The target is the HicA toxin of an alphaproteobacterial toxin-antitoxin system.

Target sequence: MEKEAKTDAELEDMILQRLLIGGVFVSVRRDEILGWRPMVVTAPKHTRNAQELADKIAAELRKKFTLKD

Starting nanobody (the binder, numbered sequentially along its chain): QVQLVESGGGLVQAGGSLRLSCAASGSVSNIIFMGWYRQAPGKQRELVAAIDKYDATRYADSVKGRFTISRDNAKNTVYLQMNSLKPGDTAVYYCNLLQRRGRLQEDYWGQGTQVTVSS

The two are predicted to dock like this:
């Protein structure tokens, strides 16, 4: 099945609502190998694994969604 | 700016109920989620319940079946109905709002409301 194209903002918001960690901000960027990937750009000082969680969420979303040009 | 005003906390006996409210005002825009977090002394702040713009809800395992989150879109208000309260629910409860304004992701927290459950 073809994947649905989403904007970076849409993917960021999908990741944020699945993370449910207050104070975390995410930037979605194009990636040469994966197509797109999330980058945690702000996290509370007690949130050591936010990037790892974002990466797991992104791996599931990538099954359904691509990043719009 | 967005302001979050919490209400409904207090002292209650075990087995009792409380209803927390959190009203958002100011530059409220495209809400990604609103939720309740709690922090007991000496512990890290933890998610209790959250609701997104599609009314999808998530709960901590420790509160499932006892707590219900809901929202009123017209008032930008989220509620937490807390039933069958236990001493272990004693904590400061914080309202949280994450929104998108254009390209900006904005995170806001309330001041917190104390919930104390006596045995």
């Amino acid at each position: 099945m073809e994947k649905e194209a989403k904007t970076d903002a849409e993917l960021e918001d999908m990741i944020l609502q699945r993370l449910l960690i207050g104070g975390v901000f995410v930037s979605v960027r194009r990636d040469e190998i994966l197509g797109w990937r999330p980058m945690v750009v702000t996290a509370p000082k007690h949130t050591r694994n936010a990037q790892e969680l974002a990466d797991k969420i992104a791996a599931e979303l990538r099954k359904k969604f691509t990043l719009k040009d | 700016q967005v302001q979050l005003v919490e209400s409904g906390g207090g002292l209650v006996q075990a087995g009792g109920s409380l209803r927390l409210s959190c009203a958002a005002s100011g530059s409220v825009s495209n809400i990604i989620f609103m939720g309740w977090y709690r922090q007991a002394p000496g512990k890290q702040r933890e998610l209790v319940a959250a609701i997104d713009k599609y009314d999808a809800t998530r709960y901590a395992d420790s509160v499932k079946g006892r707590f219900t989150i809901s929202r009123d879109n017209a008032k930008n208000t989220v509620y937490l109905q807390m039933n069958s309260l236990k001493p272990g629910d004693t904590a400061v409860y914080y309202c949280n709002l994450l929104q998108r304004r254009g390209r900006l992701q904005e995170d806001y927290w309330g001041q917190g409301t104390q919930v104390t459950v006596s045995s």

All structures and effects on binding described here are model predictions, and none has been measured experimentally.

## Variant 1: D52T

D52T in CDR2 ranks better than the starting design and becomes the parent. Both aspartate and threonine only graze target Q17, and binder L47 loses its contact with target L20, so the contacts do not explain the gain. Removing a negative charge near the acidic face of the target helix may contribute.

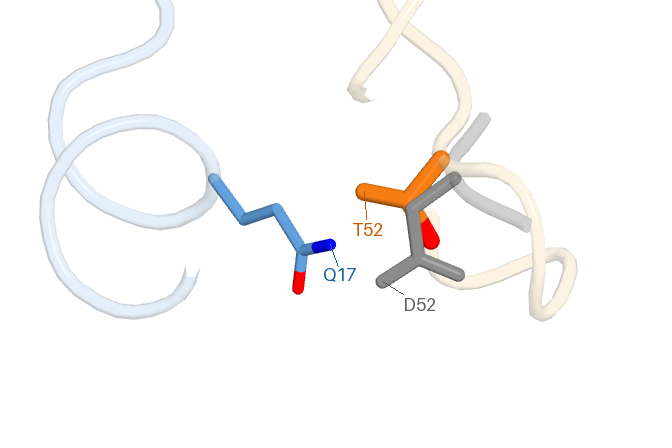
D52T beside target Q17, with the old side chain in gray, the new one in orange and target residues in blue. Throughout, dashed lines are the polar contacts of just the one model drawn; the text goes by what most predictions agree on, which may be fewer bonds.

## Variant 2: I32L/R103K

I32L/R103K is predicted to improve binding, and both replacements are carried forward. In CDR1, leucine rests against target D13, L16 and Q17 as isoleucine did, and its backbone gains a hydrogen bond to Q17. In CDR3, lysine preserves the salt bridge that arginine made with target D8. Leucine branches farther from the backbone and may let the loop settle against the helix, although neither replacement is tested alone.

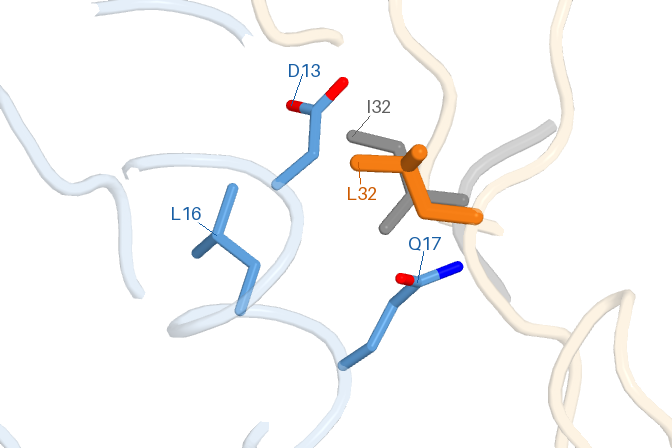
I32L with target D13, L16 and Q17.

## Variant 3: R58Y/D107N

R58Y/D107N ranks far worse than the parent. R58 in CDR2 donates hydrogen bonds to the backbone of target R18 and L19, at the end of the helix, and lies against L20. Tyrosine retains only the L20 contact. In CDR3, N107 keeps the aspartate's hydrogen bond to the backbone of target G23 but rests on G23 instead of F25. Binder L98 also loses F25, while binder Q44 gains a contact with target H46.

Arginine suits the exposed carbonyls at a helix end, so its removal is a plausible cause, though the loosened contact with F25 could also matter.

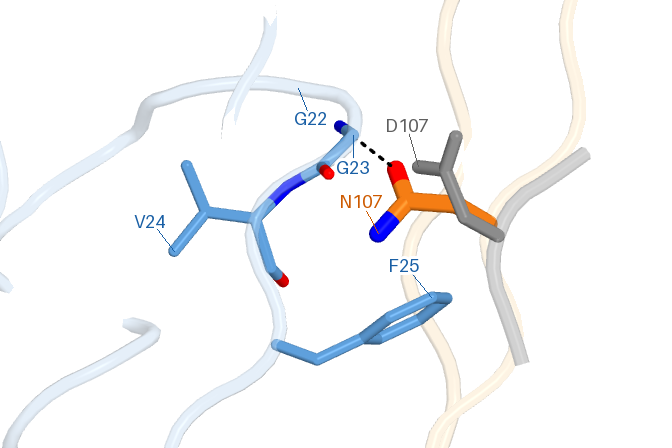
D107N with target G22, G23, V24 and F25.

## Variant 4: Q105L

The single replacement Q105L gives a poorer predicted binder. In the parent, this CDR3 glutamine lies against target L16 and F25 while hydrogen bonding to E12 and the backbone of V26. Leucine keeps the nonpolar contacts but cannot form the hydrogen bonds. The site therefore appears to need a polar tip, despite its hydrophobic neighbors.

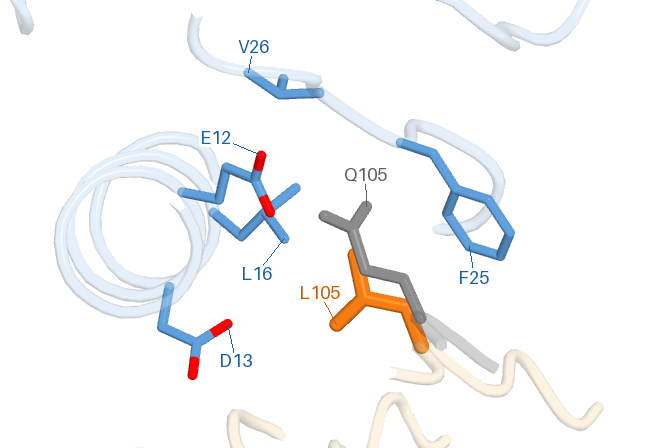
Q105L with target E12, D13, L16, F25 and V26.

## Variant 5: L32F

L32F is predicted to impair binding severely. The parent's leucine fits against target D13, L16 and Q17, with a backbone hydrogen bond to Q17, whereas the variant cannot be placed reliably on the target. Since this is the only change, hydrophobicity alone is evidently insufficient at position 32. A rigid aromatic ring may be too bulky this close to the helix.

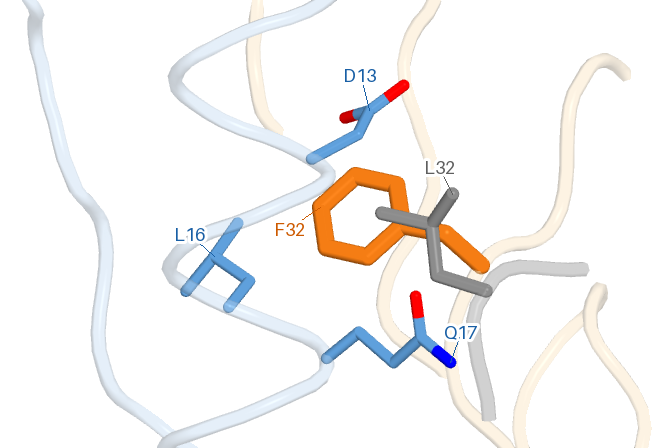
L32F with target D13, L16 and Q17.

## Variant 6: F33D/L98F

With F33D/L98F, the design ranks far worse. In the parent, F33 in CDR1 covers target L16 and L20, and L98 in CDR3 meets L16 and F25. The variant has no dependable predicted arrangement, so its new contacts are unknown. Aspartate would bring a charge to a nonpolar patch and phenylalanine could crowd it, and either might account for the loss.

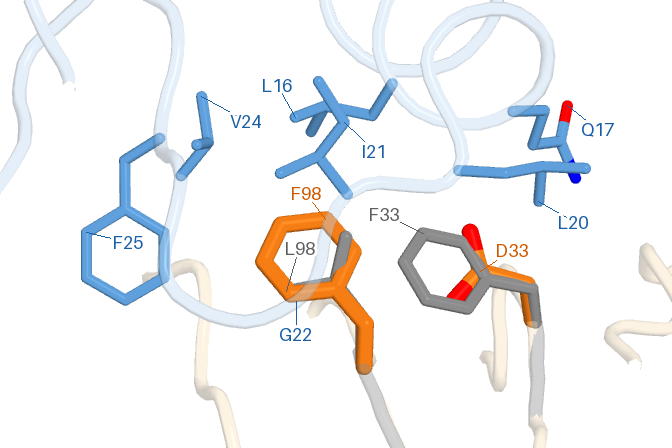
F33D/L98F laid onto the parent's pose, with target residues including L16, L20 and F25.

## Variant 7: L32N/T52I

L32N/T52I is a much poorer predicted binder than the parent. Its position on the target is uncertain. Asparagine puts a polar amide where leucine lay against target D13, L16 and Q17, and isoleucine enlarges a CDR2 residue that only brushed Q17 and L20. Position 32 has the closer contact and seems the likelier source of the loss, but the effects are not separated.

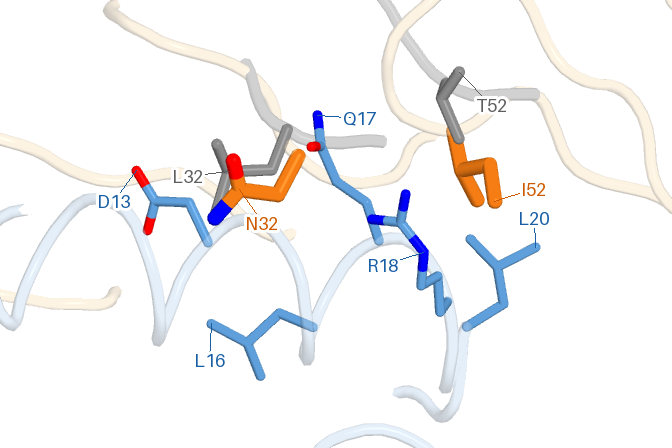
L32N/T52I superposed on the parent's pose, with target D13, L16, Q17, R18 and L20.

## Variant 8: R100N/E106F

The CDR3 pair R100N/E106F ranks far below the parent. R100 forms salt bridges with target E12 and D13, rests on A9 and D13, and hydrogen bonds to the A9 backbone. E106 is only marginally in contact with target F25. The variant yields no trustworthy complex. Asparagine lacks both the charge and the reach of arginine, which suggests a cause, although the added phenylalanine may contribute.

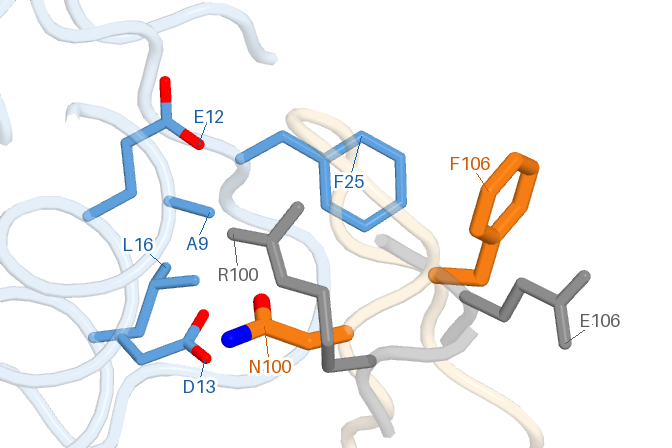
R100N/E106F laid onto the parent's pose, with target A9, E12, D13, L16 and F25.

## Variant 9: F33L/Q105W

F33L/Q105W is predicted to impair binding sharply. How it would sit on the target is unresolved. Leucine offers less surface than the F33 ring that covered target L16 and L20. Tryptophan is much larger than Q105 and is unlikely to reproduce its hydrogen bonds to target E12 and the V26 backbone. Losing those bonds accompanied the decline with Q105L, but here the change at position 33 may share the cost.

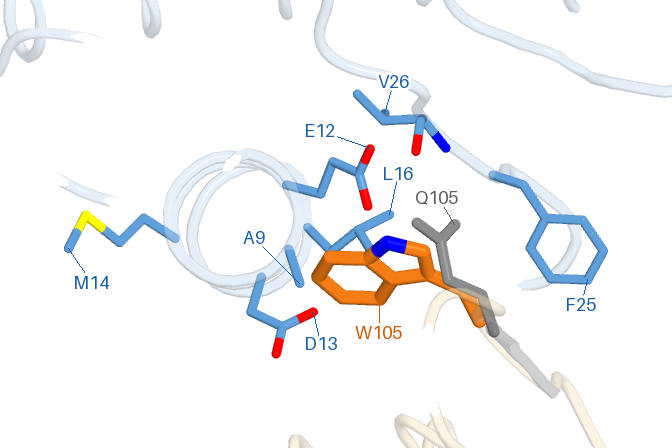
Q105W superposed on the parent's pose, with target residues including E12, L16, F25 and V26.

## Variant 10: N96Y/D107G

N96Y/D107G in CDR3 ranks better and becomes the new parent. N96 scarcely reached target G22, whereas tyrosine lies against G22 and G23 and hydrogen bonds to the G23 backbone. Glycine at 107 gives up the aspartate's bond to that same residue and retains only a faint contact with F25. Binder L32 also loses its contact with target L16.

The bond to G23 thus passes from one binder position to another. Glycines leave the target backbone exposed for a flat ring to cover, and G107 may make room for the tyrosine, so the two replacements could depend on each other.

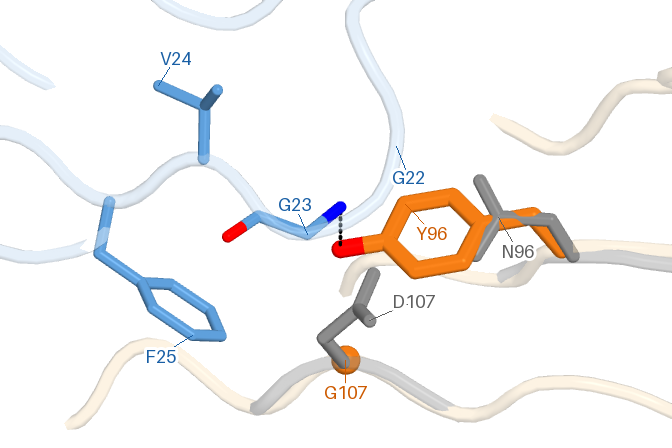
N96Y/D107G with target G22, G23, V24 and F25.

## Variant 11: F33Y

F33Y ranks about level with the parent and is not carried forward. Tyrosine rests on target L20 just as phenylalanine does, and binder L47 regains contact with L20. The added hydroxyl makes no hydrogen bond to the target, which is consistent with the ring supplying the useful interaction.

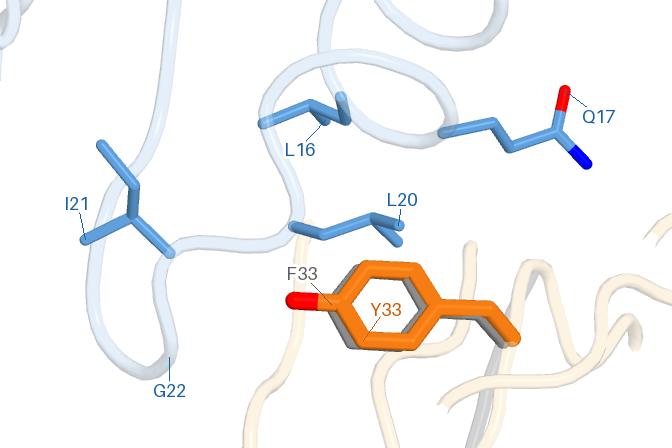
F33Y with target L16, Q17, L20, I21 and G22.

## Variant 12: L32Q/Y96I

L32Q/Y96I gives a far poorer predicted binder. No reliable binding geometry emerges. Glutamine makes position 32 polar where leucine met target D13 and Q17. Isoleucine at 96 has neither the ring that covered target G22 and G23 nor a side-chain group able to hydrogen bond to G23, and G107 cannot supply one. Either change could be responsible.

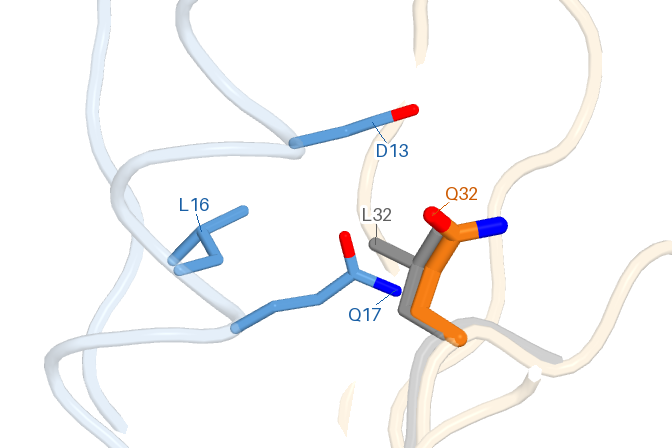
L32Q laid onto the parent's pose, with target D13, L16 and Q17.

## Variant 13: L32N/Y96S

L32N/Y96S also ranks far worse than the parent. The model cannot settle on a placement for it. Serine keeps a hydroxyl but is probably too short to reach the backbone of target G23 as tyrosine does. Asparagine again replaces the leucine beside target D13 and Q17. Both variants containing L32N fare badly, which casts suspicion on it, but each carries a second replacement.

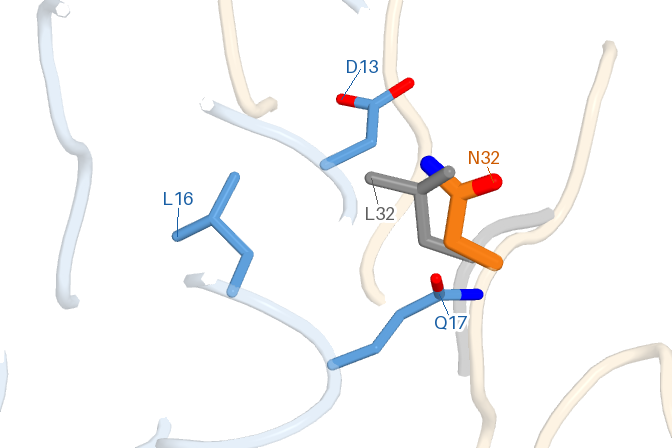
L32N superposed on the parent's pose, with target D13, L16 and Q17.

## Variant 14: F33L/Q105Y

For F33L/Q105Y, predicted binding is greatly impaired. The complex is too uncertain for new contacts to be assigned. Leucine removes the ring over target L20, and tyrosine replaces the glutamine that linked target E12 to the V26 backbone while touching L16 and F25. Although tyrosine can hydrogen bond, its shape is a poor match for a slender amide. This variant and F33L/Q105W share F33L, so neither isolates the cost of an aromatic residue at 105.

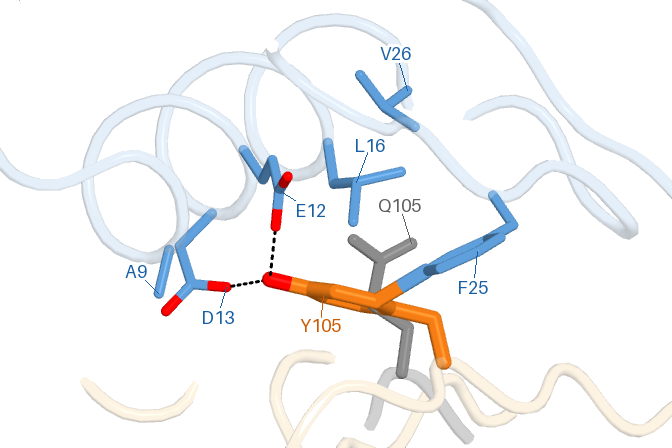
Q105Y with target A9, E12, D13, L16, F25 and V26.

## Variant 15: L32E/Y54S

L32E/Y54S is a much poorer predicted binder. Its orientation on the target remains undetermined. Glutamate would place a negative charge next to target D13, where leucine lay against D13 and Q17. Serine removes a CDR2 ring that only skimmed Q17. Charge repulsion at position 32 is a reasonable explanation, though Y54S is not tested separately.

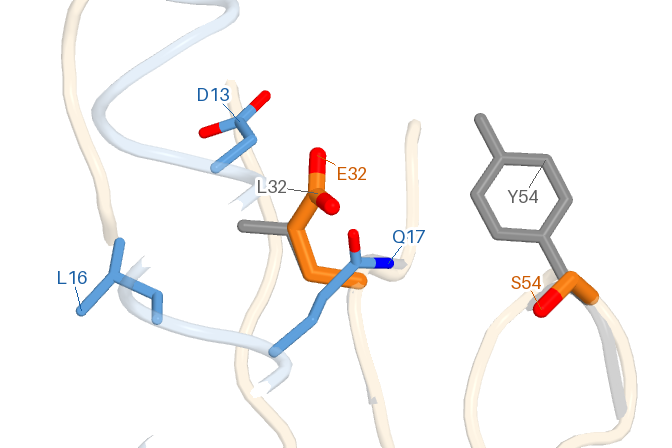
L32E/Y54S laid onto the parent's pose, with target D13, L16 and Q17.

## Variant 16: F33W/K53D

F33W/K53D is predicted to improve binding, and both replacements are kept. Phenylalanine touched only target L20, whereas the larger tryptophan ring extends across L20, I21 and G22. In CDR2, K53 hardly contacted target Q17, while aspartate accepts a hydrogen bond from it. Framework residue Y37 of the binder loses its bond to the L20 backbone. Wider coverage of the loop and the new polar contact may both outweigh that loss, and their shares are unknown.

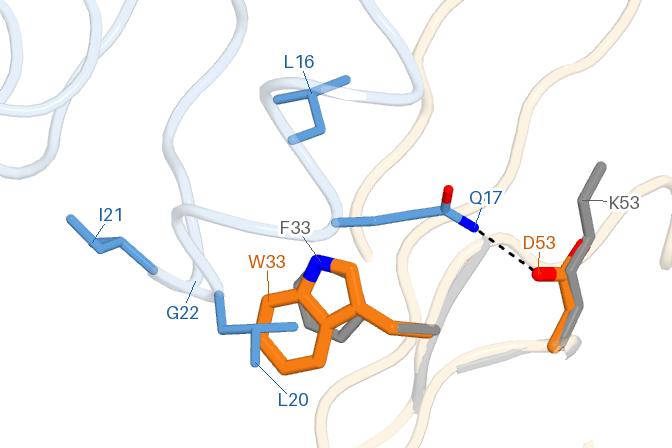
F33W/K53D with target L16, Q17, L20, I21 and G22.

## Final design and target preferences

The best design is variant 16, which carries I32L/F33W/D52T/K53D/N96Y/R103K/D107G. It ranks far better than the starting nanobody, and its interface is predicted with confidence.

Final sequence: QVQLVESGGGLVQAGGSLRLSCAASGSVSNILWMGWYRQAPGKQRELVAAITDYDATRYADSVKGRFTISRDNAKNTVYLQMNSLKPGDTAVYYCYLLQRRGKLQEGYWGQGTQVTVSS

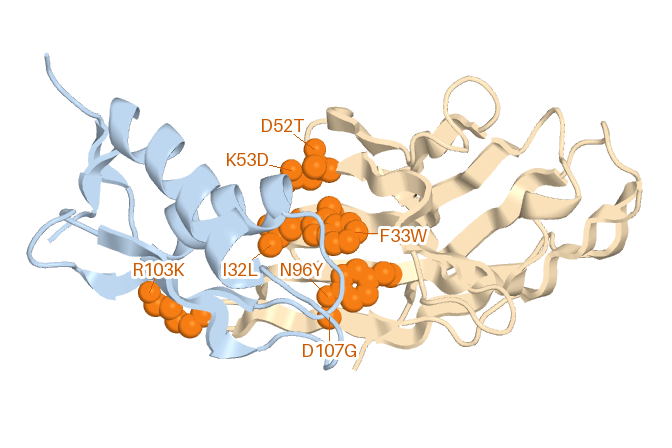
The final complex, with the target in pale blue, the binder in pale orange and the side chains that differ from the start as orange spheres.

Along the target helix, the predictions favor a long, positively charged side chain, binder R100, against E12 and D13. The early salt bridge from position 103 to target D8 is absent from the final interface. Beside target D13 and Q17, they favor a medium-sized aliphatic residue at 32, with leucine in the best designs. Binder T52 and Y54 also rest against Q17, and D53 provides a hydrogen-bond partner.

At the helix end and the following loop, the favored designs keep R58 bonded to the backbone of target R18 and L19, and A50 against L20. They cover L20 through G23 with aromatic rings, W33 and Y96, the latter paired with glycine at 107. Framework residues Y37 and W109 meet G22, with Y37 now bonded to its backbone. At target L16 and F25, the preference is for aliphatic L98 alongside Q105, whose amide also reaches E12 and the V26 backbone.

The clearest changes to avoid are phenylalanine at 32 and leucine at 105, each unfavorable on its own. On the weaker evidence of paired replacements, the predictions also disfavor polar or acidic residues at 32, loss of the ring at 33 or 96, aromatic residues at 98 or 105, and removal of the arginine at 58 or 100.